# A helical minibinder against a LuxR family regulator

The target, a LuxR family transcriptional regulator from Streptosporangiales: MRVDDARFNAEPGVVTGLSRREAEVMELIADGHSNGQIARHLFLSEKTVKNHVNRIYAKLGADSRVTAIGLWRGRKAPGAPSRREPGEDPPR

The starting minibinder, 65 residues long: SREEFERIFKAKIKEYKKYAEKYESDLMRRMVRRMQEDLEEGEEEEDIIDIAKMFEKELKEKRNQ

Folding the sequences together gives this model.
Amino acid sequence: MRVDDARFNAEPGVVTGLSRREAEVMELIADGHSNGQIARHLFLSEKTVKNHVNRIYAKLGADSRVTAIGLWRGRKAPGAPSRREPGEDPPR
Amino acid sequence: SREEFERIFKAKIKEYKKYAEKYESDLMRRMVRRMQEDLEEGEEEEDIIDIAKMFEKELKEKRNQ
């Protein structure tokens, strides 16, 4: 018996390999929030948010905020290829 | 252990609910709800501890008003 359909349709984080918390953080990044704003929204320390952001970028293969947003939006659309540019942007 | 963490934090959440009600604070209610949801969904202990620290800070401020 296979019941994968119901589970695979549950959340965008499952499709992208992000945890539920990581997908939540990524959505706030895509909405234009800074790490400090995300920390205030989620009642987390900025250190904790930075740790989530680092894990998100690693999972997406992103080396910048702009790249991460593009990859996130592309991965939510089925069949989008993963694309990563070399670290051209400065760290934020 | 995670089981011990959950036992401790369930007790903390119960107490925090009383303070959120006492001070009629929507911010404190949101923090309690978030702590409870994160605990139930198995989120990282660091995240839940962060919320509790923010709650304690708000509680201290309410006590000083």

The site centred on a target loop carrying Phe43, Leu44 and Ser45. Neighbouring target helices supplied a polar, mostly basic rim of Arg20, Arg21, Glu24, Thr48, His52 and Arg55. The binder met this surface with its second and third helices and the loop between them.

All structures were computed, and every effect on binding came from a calculation on the interface rather than an experiment. Each variant was made from, and compared with, the best design so far, called the incumbent.

## The charged rim

The first variant carried Asp38Gly, in the binder's second helix, where the aspartate had formed a salt bridge with target Arg21. The edit was predicted to weaken binding severely, and the binder could no longer be placed reliably. Glycine removed the carboxylate and is also a poor helix former, so either effect could have contributed.

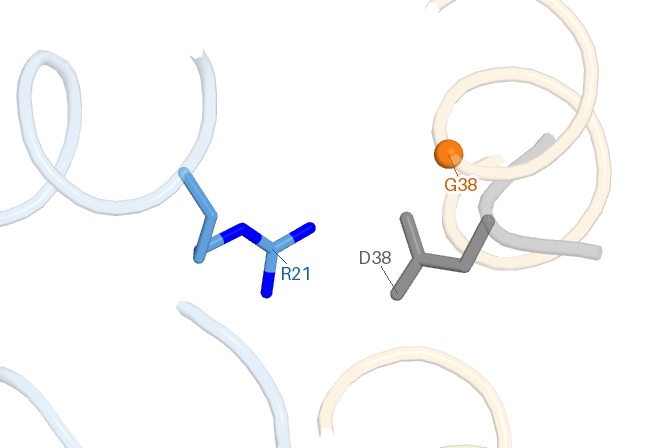
Asp38Gly beside target Arg21, with the old side chain in gray, the new residue in orange and the target in blue. Throughout, dashed lines are the polar contacts of just the one model drawn; the text goes by what most predictions agree on, which may be fewer bonds.

Asp38Glu lengthened the same partner of target Arg21, while Asp50Ala trimmed a third-helix residue that had rested against target Leu44 and hydrogen-bonded to Ser45 and Thr48. Together they were predicted to impair binding greatly. No dependable arrangement of the complex emerged. Alanine could not have kept those side-chain hydrogen bonds, but the pair did not reveal what that alone cost.

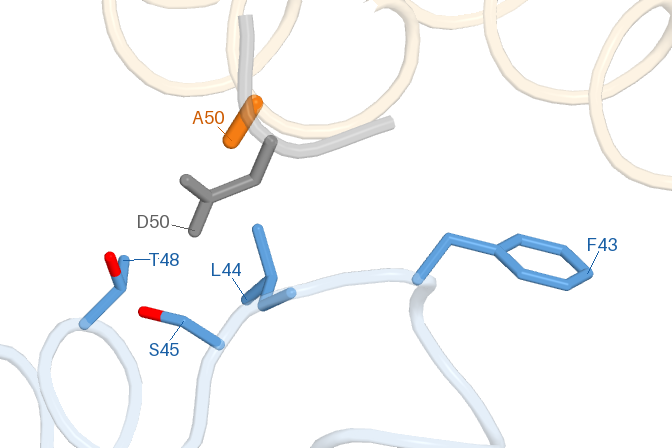
Asp50Ala with target Phe43, Leu44, Ser45 and Thr48.

Next came Arg34Ser with Glu44Asp. Binder Arg34, in the second helix, had lain against target Phe43 and paired with Glu24, close to the like charge of Arg21; binder Glu44 had reached from the loop to target Arg55. This variant was predicted to weaken binding. Ser34 still touched target Phe43, but Asp44 only grazed target His52. Both salt bridges were gone, probably because neither replacement had the reach.

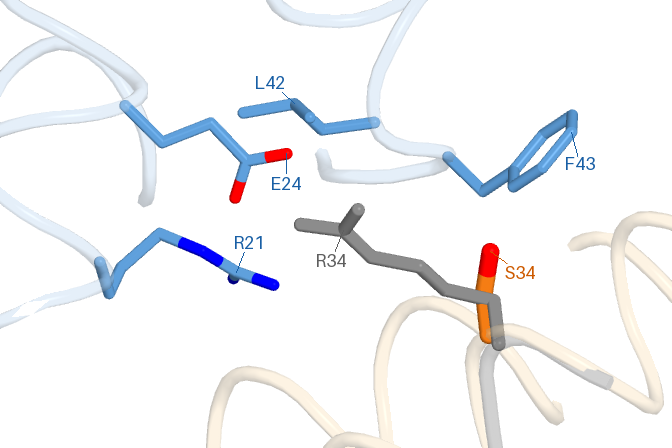
Arg34Ser among target Arg21, Glu24, Leu42 and Phe43.

Glu44Ala, on its own, removed the binder's acidic partner for target Arg55. The prediction was for much weaker binding, with no well-defined placement on the target. That suggested the loop's salt bridge was an important anchor.

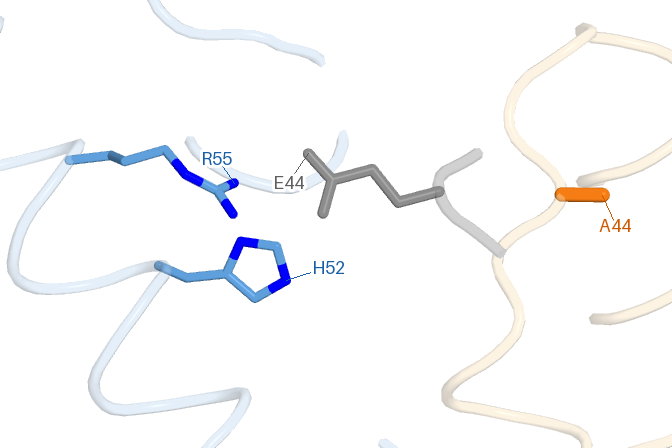
Glu44Ala near target His52 and Arg55, with the variant superposed on the earlier design's pose.

Glu46Ser and Asp47His altered the beginning of the third helix. Binder Glu46 had hydrogen-bonded to target Thr48, while Asp47 had bridged to target Arg21, touched Leu44 and hydrogen-bonded to His52. The pair was predicted to impair binding sharply, and the starting design remained the incumbent. The complex was too uncertain to read, although a bulkier, largely neutral histidine seemed ill suited to replace an acid between those target residues.

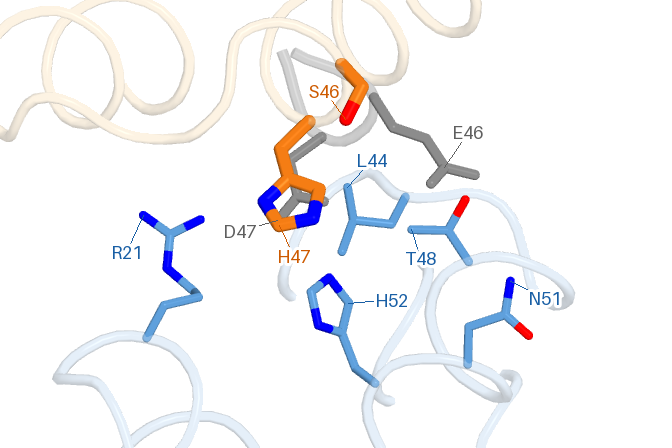
Asp47His and Glu46Ser with target Arg21, Leu44, Thr48, Asn51 and His52.

## Around target Phe43 and Leu44

Further along the third helix, Ile51Thr was combined with Met54Ile. Binder Ile51 had leaned on target Phe43, which Met54 had only brushed. These edits were predicted to strengthen binding substantially, and both were carried forward in the new incumbent. Thr51 kept the contact with target Phe43 and added a hydrogen bond to its backbone, while Ile54 settled against target Phe43 and Leu44. Threonine's methyl and hydroxyl plausibly suited a loop offering both nonpolar surface and accessible backbone, with isoleucine filling in alongside. The gain could not be divided between them.

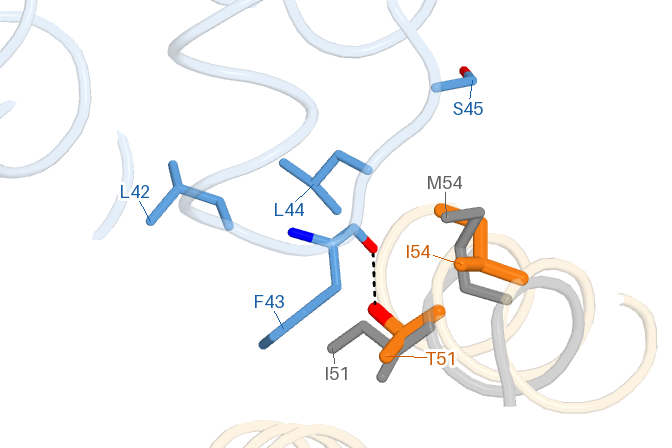
Ile51Thr and Met54Ile against target Leu42, Phe43, Leu44 and Ser45.

Met31Phe and Glu41Asp changed the second helix, where Met31 had contacted target Phe43 and Glu41 had lain along target Arg20 in a salt bridge. Binding was predicted to weaken markedly. Both new residues kept their partners, but the interface shifted around them. Binder Arg34 gained contacts with target Arg21 and the Leu42 backbone, and binder Glu43 with target His52. Meanwhile, binder Glu44 lost target Arg55, and binder Asp47 lost target Arg21 and Leu44. A rigid ring or a shorter acid may have drawn the binder off those anchors.

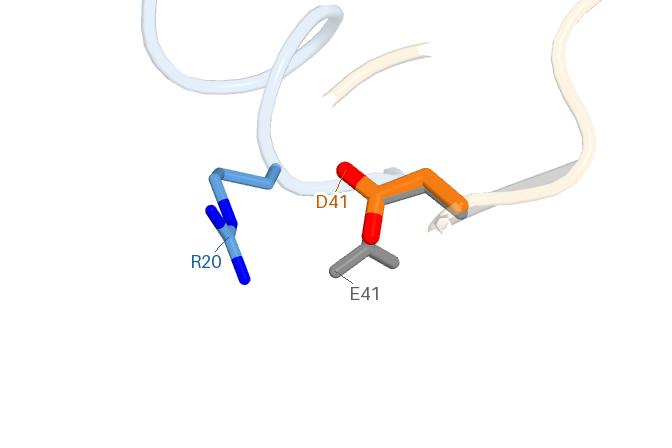
Glu41Asp beside target Arg20, with the old binder superposed on the new pose.

Two aromatic residues entered with Glu46Tyr and Thr51Phe. In the incumbent, Glu46 had only skimmed target Thr48 and Asn51, whereas Thr51 had sat against target Phe43 and bonded to its backbone. The combination was predicted to impair binding heavily and gave no trustworthy complex. Phenylalanine lacked the hydroxyl and may have crowded the target loop, though the tyrosine could have contributed too.

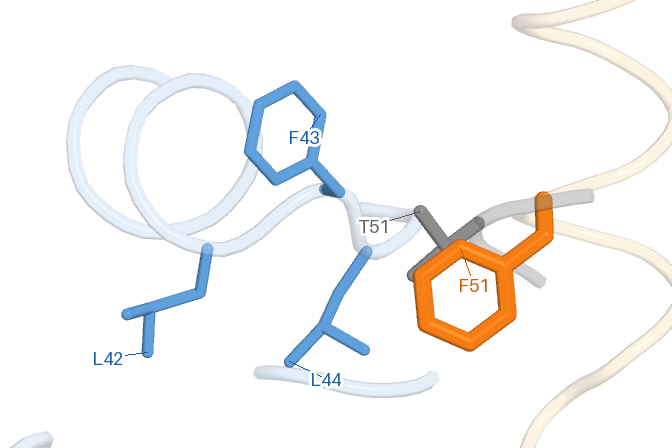
Thr51Phe with target Leu42, Phe43 and Leu44.

## Where the rim met the hydrophobic patch

Arg34Gln and Glu43Gln each neutralised a binder charge. Arg34 had engaged target Glu24 and Phe43, while Glu43, in the binder's loop, had made only glancing contact with target Arg20 and Arg21. A large weakening of binding was predicted. Gln34 now lay against target Leu44, and Gln43 lightly touched target Glu22 and Arg55. The change of partners suggested that the binder had slipped, perhaps for want of the arginine's salt bridge.

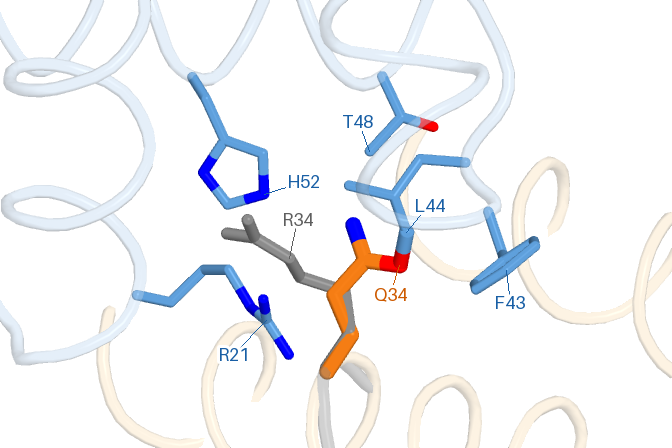
Arg34Gln with target Arg21, Phe43, Leu44, Thr48 and His52, the old binder superposed on the new pose.

Asp38Asn and Asp47Gly replaced both binder acids that had bridged to target Arg21; Asp47 had also contacted target Leu44 and His52. The variant was predicted to impair binding. Asn38 still hydrogen-bonded to target Arg21, while Gly47 scarcely reached target Leu44 and Thr48. Asparagine, being about the size of aspartate, may have preserved the local geometry without replacing the electrostatic attraction.

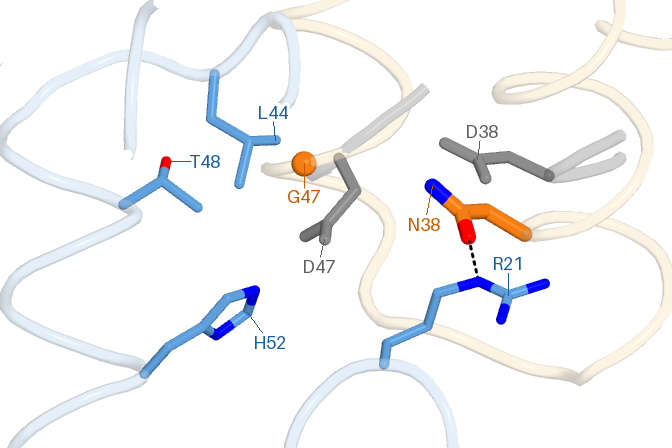
Asp47Gly and Asp38Asn with target Arg21, Leu44, Thr48 and His52.

Ile54Leu exchanged one isomer for another at the binder position covering target Phe43 and Leu44. It was predicted to weaken binding greatly. Leucine touched the same residues, so the contacts did not explain the loss. Moving the branch point may have spoiled the fine fit.

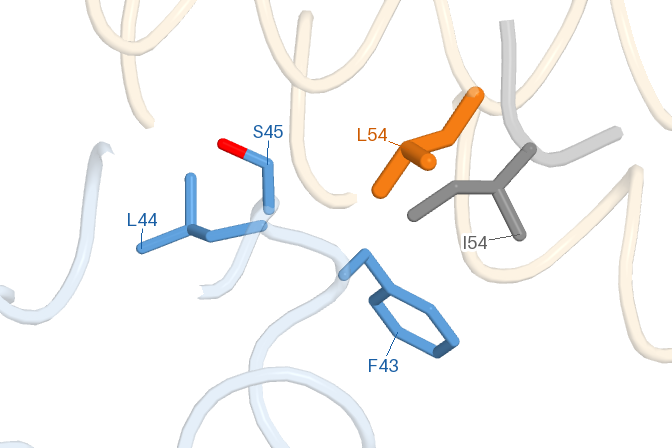
Ile54Leu against target Phe43, Leu44 and Ser45.

Glu41Trp put an indole where the binder's glutamate had both lain along target Arg20 and paired with its charge. Predicted binding was essentially unchanged, and the incumbent stayed. Trp41 kept the packing without the salt bridge. Either that bridge was worth little, or contact between the ring and the arginine made up for it.

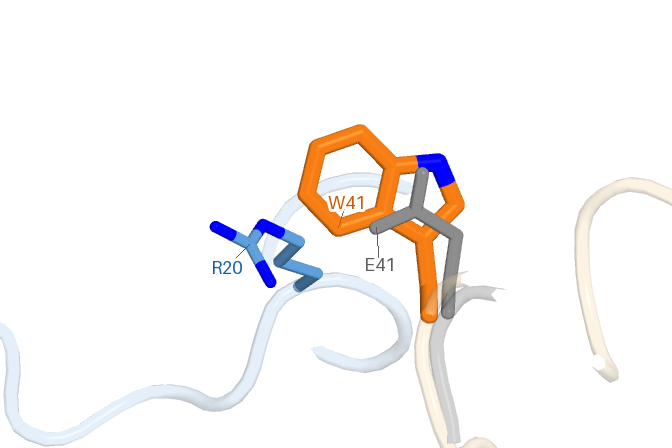
Glu41Trp beside target Arg20.

Arg34Gly removed the binder side chain that had spanned target Phe43 and Glu24. This single edit was predicted to impair binding severely, leaving the binder's position unresolved. The arginine's packing and salt bridge apparently outweighed any repulsion from target Arg21, consistent with the serine and glutamine variants. Glycine may also have loosened the helix.

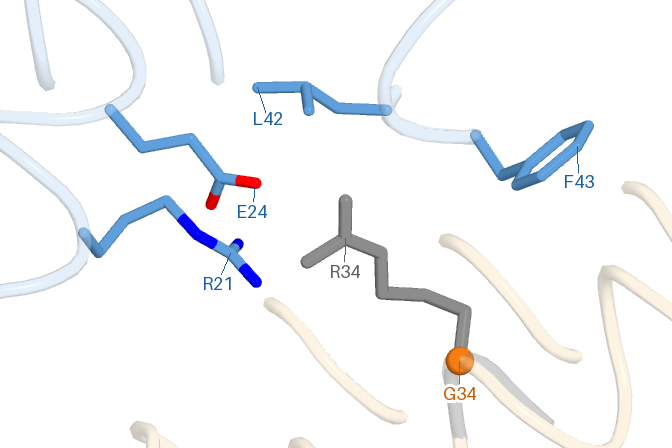
Arg34Gly near target Arg21, Glu24, Leu42 and Phe43, with the variant superposed on the earlier design's pose.

## Beside target Thr48 and Arg21

Glu46Gln turned an acid into an amide where the binder had lightly touched target Thr48 and Asn51. The edit was predicted to improve binding, and it joined Thr51 and Ile54 in the incumbent. Gln46 merely grazed target Thr48, so no new contact accounted for the gain. Less repulsion among the binder's clustered acids was one possibility.

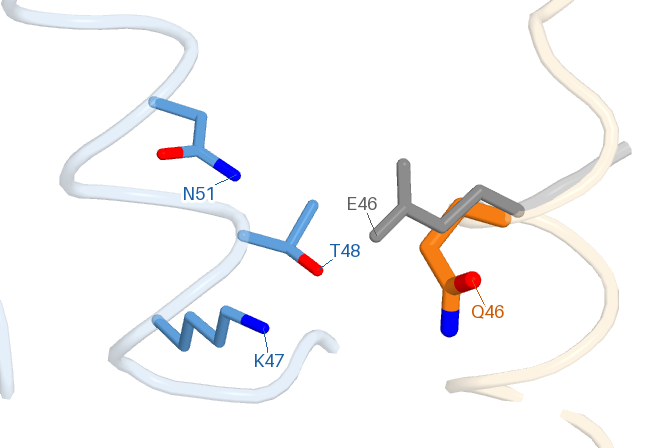
Glu46Gln near target Lys47, Thr48 and Asn51.

Asp38Glu then appeared alone, adding a methylene to the binder's salt-bridge partner for target Arg21. It was predicted to weaken binding drastically, and no reliable complex resulted. Since the charge was unchanged, side-chain length probably mattered here. This also meant that the earlier loss with Asp38Glu and Asp50Ala could not be pinned on the alanine.

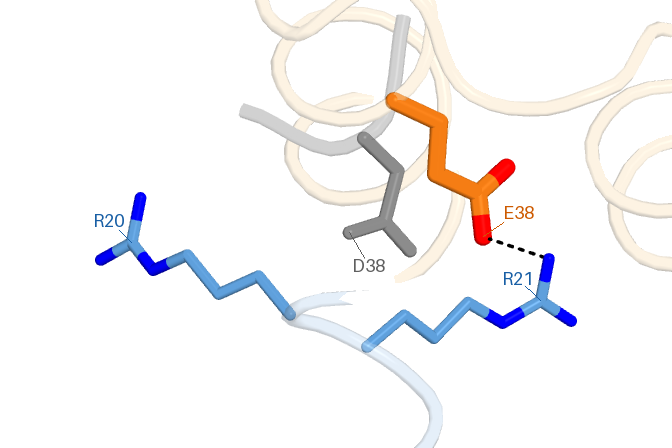
Asp38Glu with target Arg20 and Arg21.

## Outside the contact surface

Phe9Met changed a residue in the binder's first helix that had made no consistent contact with the target. It was predicted to leave binding about the same and was not kept. Methionine likewise stayed clear of the target, which probably explained the indifference.

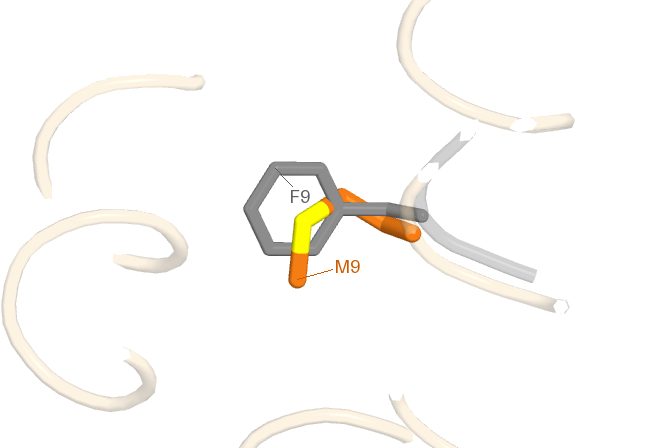
Phe9Met, with no target residue close enough to draw.

Gln36Glu added a negative charge at a second-helix position that had lacked a steady target partner. Predicted binding hardly moved, and the incumbent was retained. Glu36 found no partner either, suggesting that extra negative charge alone did little for this basic site.

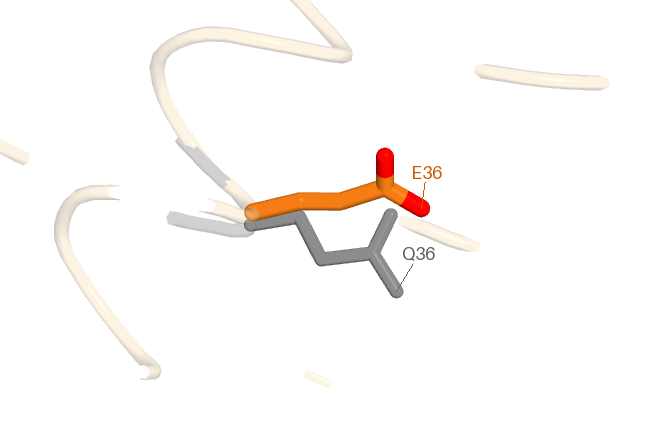
Gln36Glu, with no target residue near enough to be shown.

## The whole interface

The best design overall carried Glu46Gln, Ile51Thr and Met54Ile: SREEFERIFKAKIKEYKKYAEKYESDLMRRMVRRMQEDLEEGEEEQDIIDTAKIFEKELKEKRNQ

Together these edits were predicted to strengthen binding greatly over the start, and the interface was modelled with confidence.

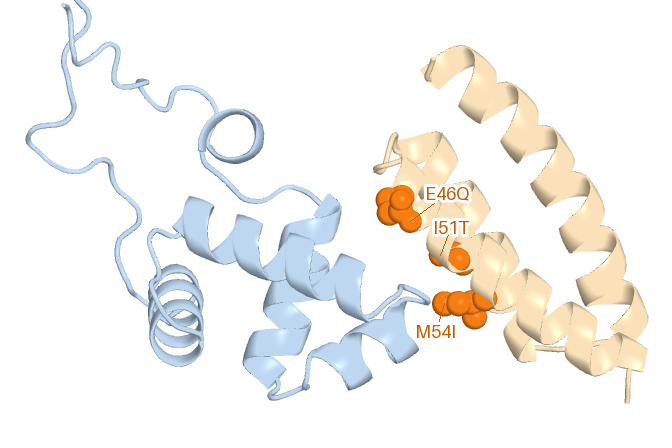
The final complex, with the target in pale blue, the binder in pale orange and side chains that differ from the start as orange spheres.

The predictions favoured a binder that enclosed target Phe43 with Leu27, Arg30, Met31 and Arg34 from one helix, and Thr51 and Ile54 from the next. The preferred pairing was a small hydroxyl-bearing residue at binder position 51, able to bond to the target backbone, with isoleucine rather than leucine at 54.

Around that centre, they favoured charges of particular reach: binder Arg34 for target Glu24, the short Asp38 and Asp47 for target Arg21, and the longer Glu44 for target Arg55. Binder Asp50 hydrogen-bonded to target Ser45 and Thr48, although neither it nor Asp47 was edited alone. At the binder's edge, neutral glutamine was preferred at 46, and position 41 accepted glutamate or tryptophan.

The predictions argued against glycine at binder positions 34 and 38, a longer acid at 38 and removal of the acid at 44. On the less direct evidence of paired edits, they also disfavoured bulky rings at 31, 47 and 51.